Nanobody design against a RelE/ParE family toxin

The starting design is a nanobody that sits across a strand and neighbouring helices of its target, a type II toxin-antitoxin system RelE/ParE family toxin from the PVC group. All structures and binding effects here are computed predictions, and experiments might show something different.

Target sequence: MKRKITFYETAEGASPVEKFLRKQTVQVRKAVAAGFMHIQNDTNPEHLFRKMTATDGLWEIRIKQGGNIFRLLCFFHGSELIVVASGFQKKTQKTPRQEIKTAEARKKDYFRRQAQ

Starting nanobody: QVQLVESVGGLVQPGDSLRLSCAASGPTSLTKSTAWFRQVPGKEREFVSHINMLDLTNYADSVEGRFTISRDSAKRTVYLQMNTLAPEDTAAYYCAASSIILPRPFYPSNYESWGQGTLVTVSS

Predicted complex (target, then binder):
Amino acid sequence: MKRKITFYETAEGASPVEKFLRKQTVQVRKAVAAGFMHIQNDTNPEHLFRKMTATDGLWEIRIKQGGNIFRLLCFFHGSELIVVASGFQKKTQKTPRQEIKTAEARKKDYFRRQAQ
Amino acid sequence: QVQLVESVGGLVQPGDSLRLSCAASGPTSLTKSTAWFRQVPGKEREFVSHINMLDLTNYADSVEGRFTISRDSAKRTVYLQMNTLAPEDTAAYYCAASSIILPRPFYPSNYESWGQGTLVTVSS
Repeated sequence: MKRKITFYETAEGASPVEKFLRKQTVQVRKAVAAGFMHIQNDTNPEHLFRKMTATDGLWEIRIKQGGNIFRLLCFFHGSELIVVASGFQKKTQKTPRQEIKTAEARKKDYFRRQAQ
Repeated sequence: QVQLVESVGGLVQPGDSLRLSCAASGPTSLTKSTAWFRQVPGKEREFVSHINMLDLTNYADSVEGRFTISRDSAKRTVYLQMNTLAPEDTAAYYCAASSIILPRPFYPSNYESWGQGTLVTVSS
């Protein structure tokens, strides 16, 4: 396994991505898990895991299941740890810009707390 | 450090059921996924069941259909419901936790934290 995926947690230990994913069907969660395993083994197709332009170092994981697209925004901590900061379904009313802002804020919070 | 505390096991008869629990304390970052392993003296630890952070489950072939793993996130507790117990299920049962949300479940080396173990004896 070439790298690990984990979820961003608030200072209180809550994981917004975990909460989002646990609301999805078992089929969606299985598809997400399969995508994560490919990314962890560096065997993913390019479209599954891409760096986002015009962001503060965010990457996007795209999971297709049952005609729906689920998007997870993440960032690297070093070369071997991927931290998933937010998740949303493509058909949500939230704009991609708002999701990017949320993920970037969580990235800043993550590294601030790592620095102590 | 994470502490994992298994419930008391027991002595049961073939066909009986038993429910084990594994309660976690300490950093939540170190308990992203949980597995049960078992060990008969003189043998290597054997994978029994795994539940990941997304509540996806895996089972060893020898227990699938008889054992069920589940999680209560609010209590930070993982359960193993063991139905239709047979003498070959006699072992020390260990819960184990990993900081990896999706580890390869079968290998003990993927788990950083371990409980003390609890003995389940199924009379023959």

Numbering runs sequentially along each chain, without an antibody scheme. In the nanobody's CDR2, M53 lies against target F7 and E18, L54 against F7, L21 and R29, and L56 against R29 and K30, while D55 forms a salt bridge with target R22. CDR1 reaches target E9 through T28 and K32. CDR3 lays I100, I101 and L102 across target K4, T6, F7, A33 and F36, and framework R71 pairs with target E18.

Each step mutates the template, meaning the best nanobody so far.

Step 1. L54D and I100Q replace a leucine that contacts target F7, L21 and R29 and an isoleucine that rests on target K4. The variant ranks far worse, and the template stays. It cannot be placed reliably on the target, so its contacts are unknown. Burying a carboxylate among hydrophobic side chains is a plausible cost, but the two mutations are not separated.

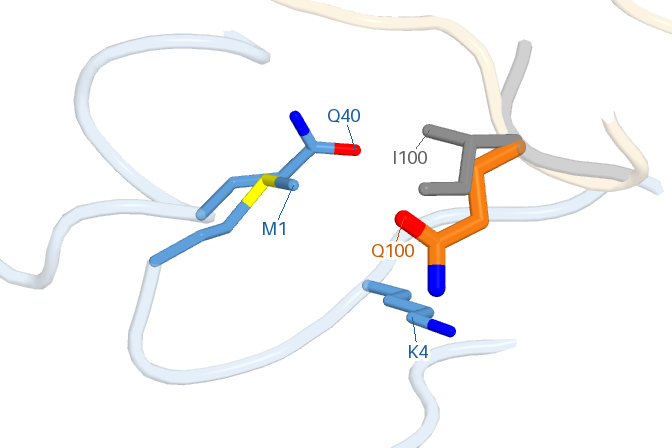
I100Q, with the variant overlaid on the template's pose near target M1, K4 and Q40, showing the old side chain in gray, the new in orange and target residues in blue. In every panel, a dashed line is a polar contact in that particular model; some don't hold up in repeat predictions, and the text doesn't count them.

Step 2. D55W puts tryptophan in place of the aspartate paired with target R22. It is predicted to stabilize the complex and becomes the template. W55 lies against R22 and hydrogen bonds to target E18, while binder L54 gains target V32 and A33. The indole probably suits this charged pair because it offers arginine a flat face and glutamate a hydrogen bond donor.

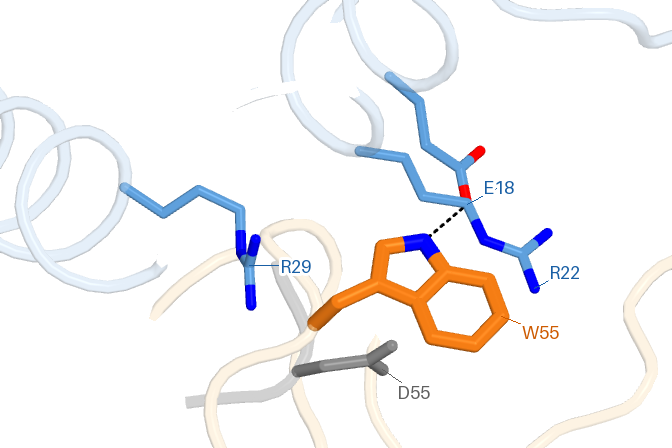
D55W beside target E18, R22 and R29.

Step 3. M53Y and L102K alter a methionine touching target F7 and E18 and a leucine touching target A33, F36 and M37. The pair is far inferior by the score and is dropped. Y53 meets F7 and F36 and hydrogen bonds to the target I5 backbone, but K102 only grazes M37. Binder K32 loses its salt bridge and W55 its bond to E18. These losses, or the reduced hydrophobic cover, may explain the fall.

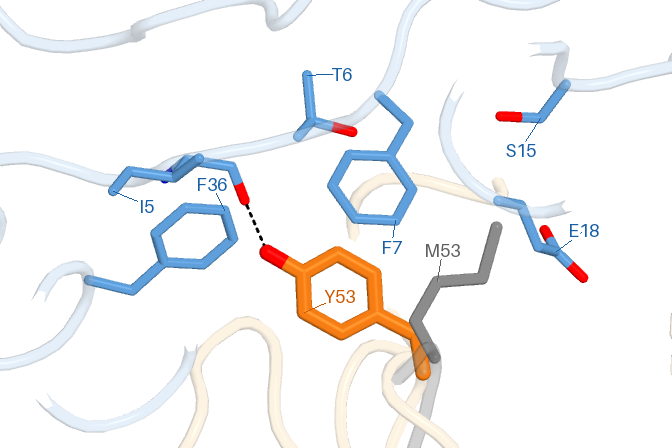
M53Y among target I5, F7, E18 and F36.

Step 4. L56F changes the leucine lying along target R29 and K30, and I101E changes the isoleucine against target I5, T6, F7 and F36. Together they are predicted to destabilize the complex greatly, and neither is kept. The pose shifts, with F56 retaining the same neighbours and E101 merely brushing target Q40. A charge probably fits this largely nonpolar patch poorly, though F56 may share the blame.

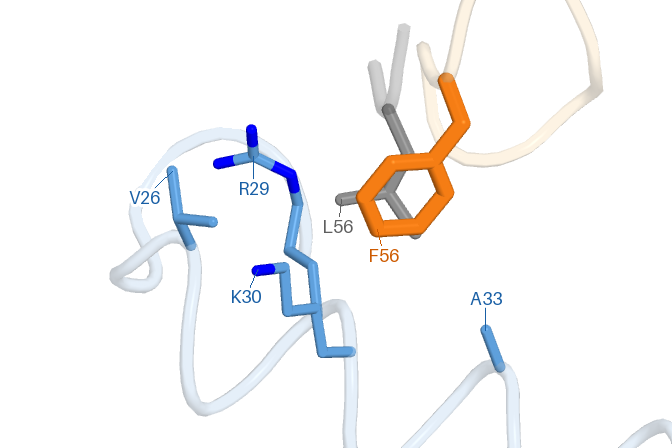
L56F with target V26, R29, K30 and A33.

Step 5. L56Y alone replaces that same leucine beside target R29 and K30. It ranks far worse and is discarded. Y56 makes only glancing contact with target K30, A33 and M37, and binder W55 loses its hydrogen bond to target E18. Leucine seems to fit along the aliphatic stems of the two basic residues better than the long, rigid phenol does.

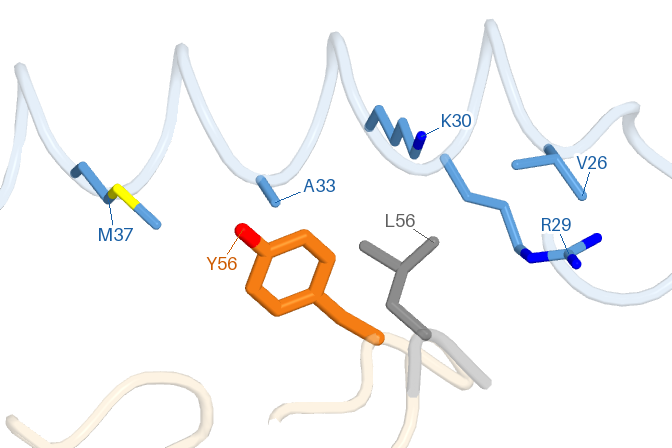
L56Y near target R29, K30, A33 and M37.

Step 6. T31I and I100Y change two residues that have no consistent target contact in the current template. The variant is superior by the score, and both mutations carry forward. Y100 contacts target M1, K4 and Q40 and hydrogen bonds to the M1 backbone, whereas I31 still has no regular partner. CDR1 trades its bonds to target E9 for contacts with T6. Tyrosine's reach is a likely benefit, but an indirect effect of I31 on its loop cannot be excluded.

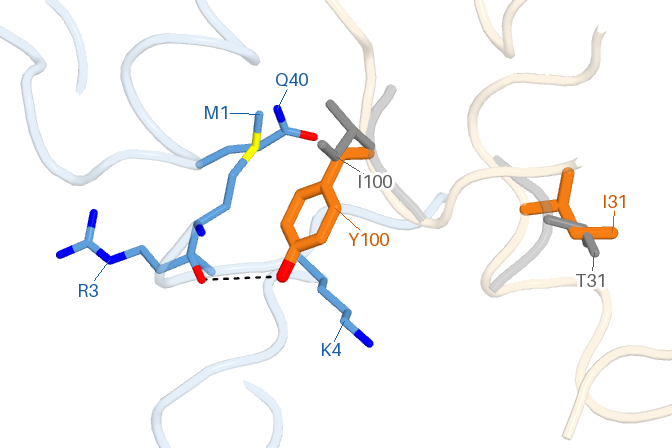
I100Y and T31I, with the previous binder overlaid on the new pose, alongside target M1, R3, K4 and Q40.

Step 7. S29T adds a methyl group to a serine that has a backbone hydrogen bond with target T6. The ranking is about the same, so the template keeps serine. T29 only skims target T6 and E9, which suggests that the bond contributes little.

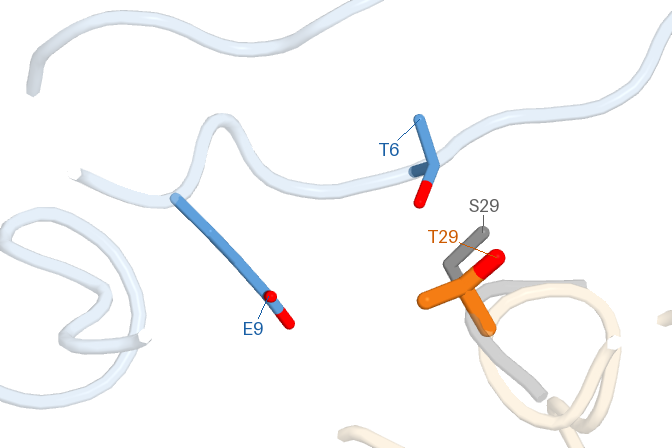
S29T next to target T6 and E9.

Step 8. K32N shortens a residue that leans on target T6 and hydrogen bonds to the target I5 backbone. This ranks better and becomes the template. N32 keeps the bond and gives up the T6 contact, while binder M53 gains I5 and binder Y100 exchanges target M1 for K2. A compact neutral amide may satisfy the strand's backbone at less cost than a flexible cation near the target's basic N-terminus.

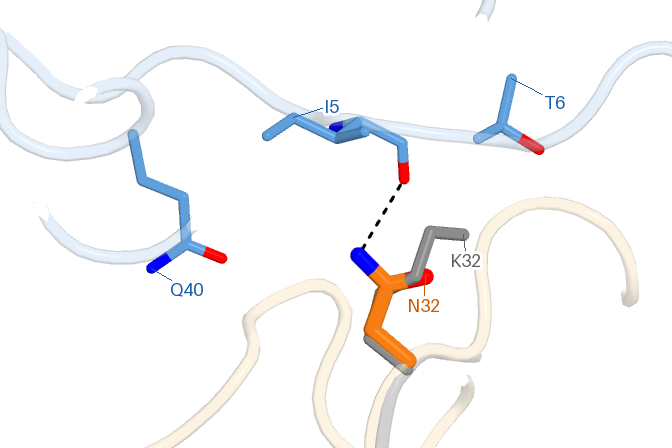
K32N with target I5, T6 and Q40.

Step 9. L54M replaces the leucine nestled among target L21, V32, A33 and F36. Predicted stability is essentially unchanged, and leucine stays. M54 keeps a backbone hydrogen bond with target R29 and contacts F7, L21, R29, V32 and A33. The pocket appears to accept another hydrophobic side chain of similar volume.

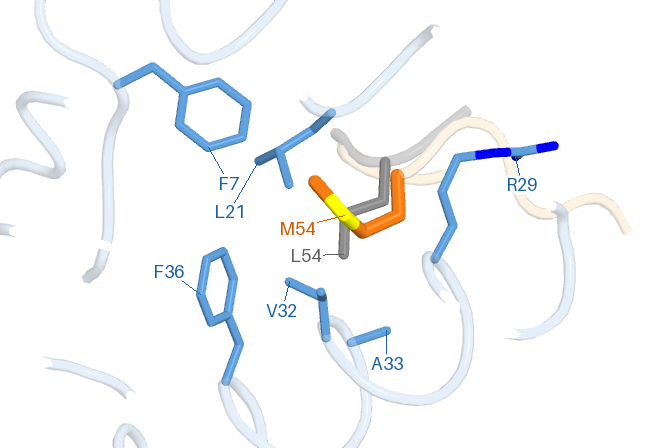
L54M amid target F7, L21, R29, V32, A33 and F36.

Step 10. L102K is now tried alone, at a leucine that by this point only brushes target M37. The variant is about level by the score and is not adopted. K102 rests against target M1. The position seems peripheral enough to tolerate a charge, though that need not hold for step 3, where the leucine is more engaged.

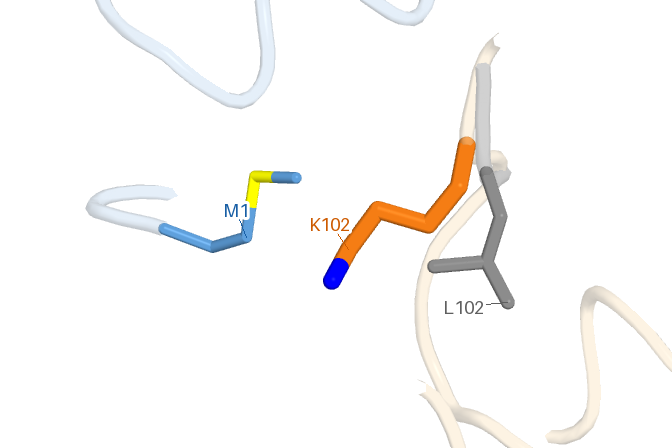
L102K and target M1.

Step 11. N32R and Y100I replace the asparagine bonded to the target I5 backbone and the tyrosine against target K2, K4 and Q40. A large destabilization is predicted, so the template stands. R32 keeps the bond and contacts target I5 and T6, but I100 finds no lasting partner, and binder L54 loses target L21. A bulky cation near the basic N-terminus, the missing ring, or both could be responsible.

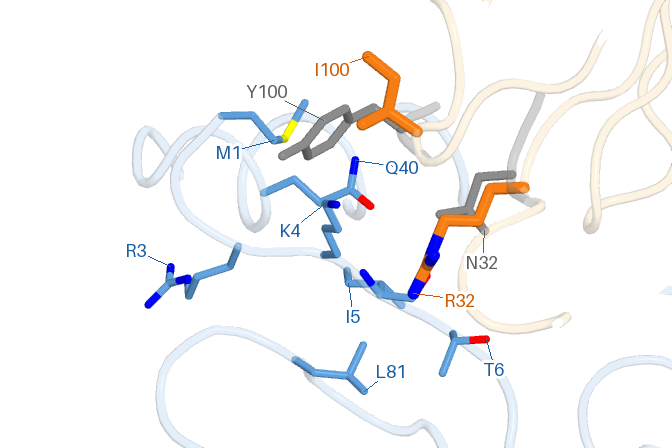
Y100I and N32R around target M1, K4, I5, T6 and Q40.

Step 12. S29N puts an amide on the residue that shares a backbone hydrogen bond with target T6. It ranks about even with the template, which is retained. N29 makes the same bond, as is reasonable for a main-chain interaction.

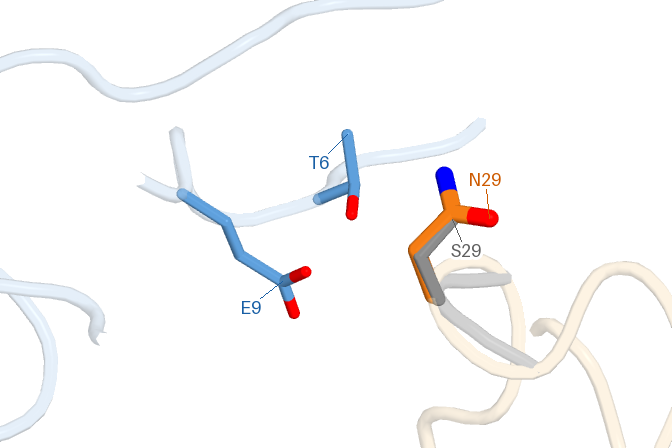
S29N beside target T6 and E9.

Step 13. M53F replaces the methionine that spans target I5, T6, F7 and F36. The variant is neither clearly superior nor inferior by the score, and methionine stays. F53 holds I5, F7 and F36, while binder L54 loses target L21. This aromatic patch apparently has room for a ring but does not reward it.

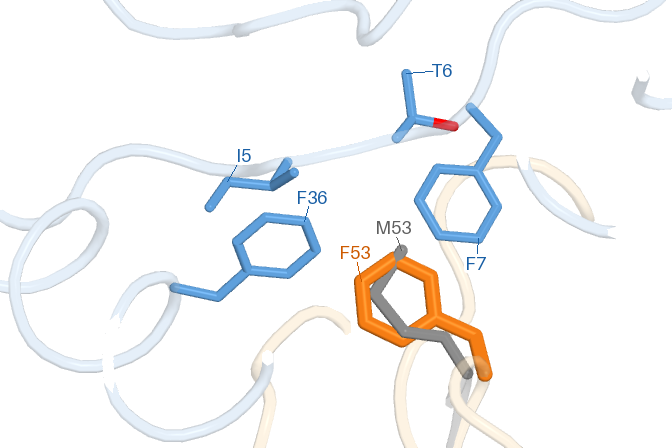
M53F with target I5, T6, F7 and F36.

Step 14. S99N enlarges a serine that sits against target K4. The complex is predicted to be about as stable as before, and the template is unchanged. N99 has only a faint contact with K4, so this interaction probably matters little.

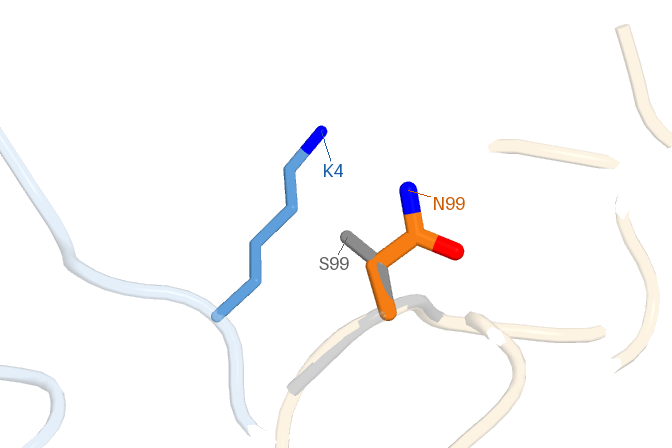
S99N near target K4.

Step 15. S29Y and Y100I change the serine bonded to target T6 and the tyrosine touching target K2, K4 and Q40. The pair ranks about the same and is not carried forward. Y29 lies against target T6 and L81, and I100 retains only Q40. Either the new CDR1 contacts offset a loss in CDR3, or Y100 matters less than its contacts suggest. The comparison also casts suspicion on N32R in step 11, without isolating it.

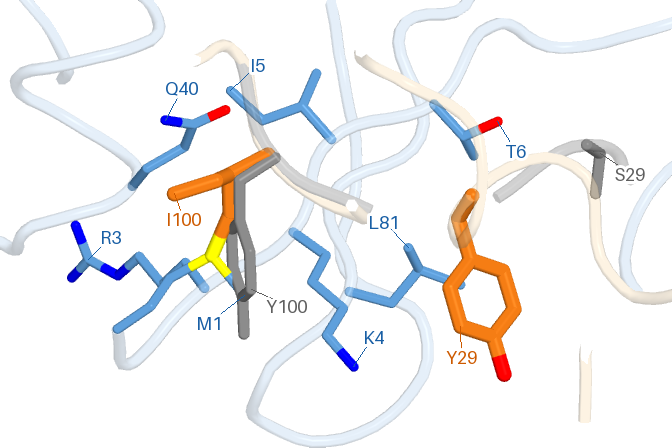
Y100I and S29Y around target K4, T6, Q40 and L81.

Step 16. S29A and L56F alter the serine at target T6 and the leucine along target R29 and K30. The result is inferior by the score and is set aside. A29 keeps the backbone bond and touches T6, and F56 keeps both neighbours, but target L21 passes from binder L54 to W55. Since position 29 tolerates other small residues, the likelier cause is the ring at 56 disturbing CDR2.

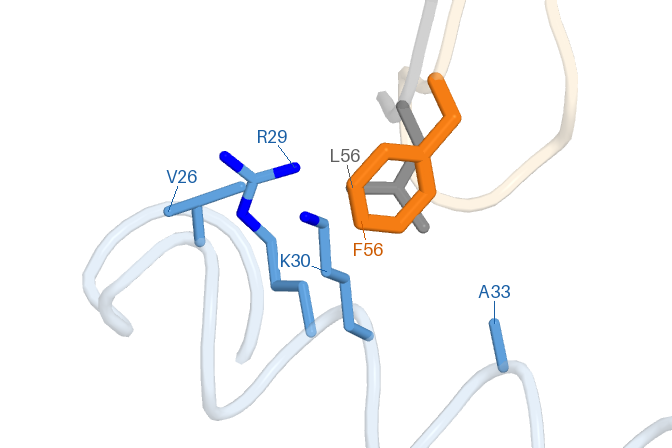
L56F beside target V26, R29, K30 and A33.

Step 17. M53F and L56P replace the methionine on target I5, T6, F7 and F36 and the leucine on target R29 and K30. The variant ranks far worse and is dropped. CDR2 rearranges: F53 now meets target F7, E18, L21 and R22, P56 keeps only K30, W55 leaves R22, and L54 loses its backbone bond with R29. Because M53F alone is neutral, proline's constrained backbone is the probable cause, perhaps in combination with the ring.

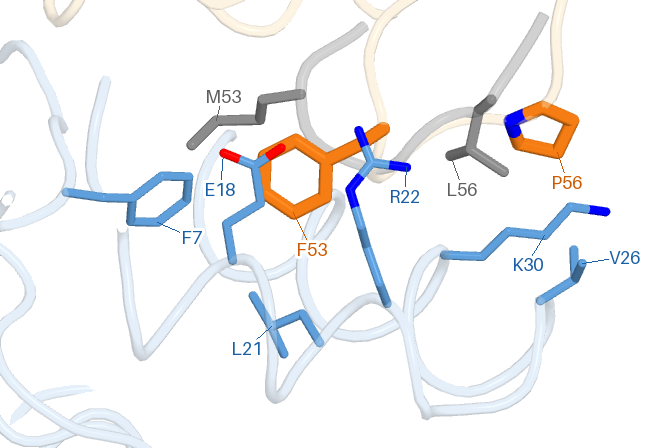
M53F and L56P, with the previous binder overlaid on the new pose, among target F7, E18, L21, R22 and K30.

The best design overall is the template from step 8. It carries T31I, K32N, D55W and I100Y, ranks far better than the start, and has a confidently predicted interface.

Final nanobody: QVQLVESVGGLVQPGDSLRLSCAASGPTSLINSTAWFRQVPGKEREFVSHINMLWLTNYADSVEGRFTISRDSAKRTVYLQMNTLAPEDTAAYYCAASSYILPRPFYPSNYESWGQGTLVTVSS

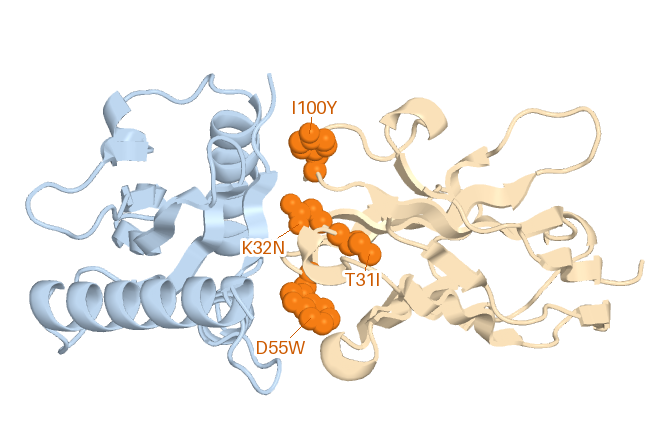
The whole final complex, with the target in pale blue, the binder in pale orange and the side chains that differ from the start as orange spheres.

The predictions favor a hydrophobic core, with binder M53 on target I5, F7 and F36, L54 among L21, V32, A33 and F36, and I101 on A33, F36 and M37. Phenylalanine at 53 or methionine at 54 serves about equally well. Around this core they favor tryptophan at 55 against target E18 and R22, leucine at 56 along R29 and K30, and a short neutral amide at 32 for the I5 backbone. Tyrosine at 100 covers the target's N-terminal residues, although its benefit is not separated from that of T31I. Framework R71 and R76 add salt bridges to target E18 and E9.

In the final design, binder positions 29, 99 and 102 appear tolerant. The clearest thing to avoid is tyrosine at 56, with phenylalanine and proline there also suspect. On the weaker evidence of paired mutations, the predictions also disfavor acidic side chains at 54 and 101 and arginine at 32.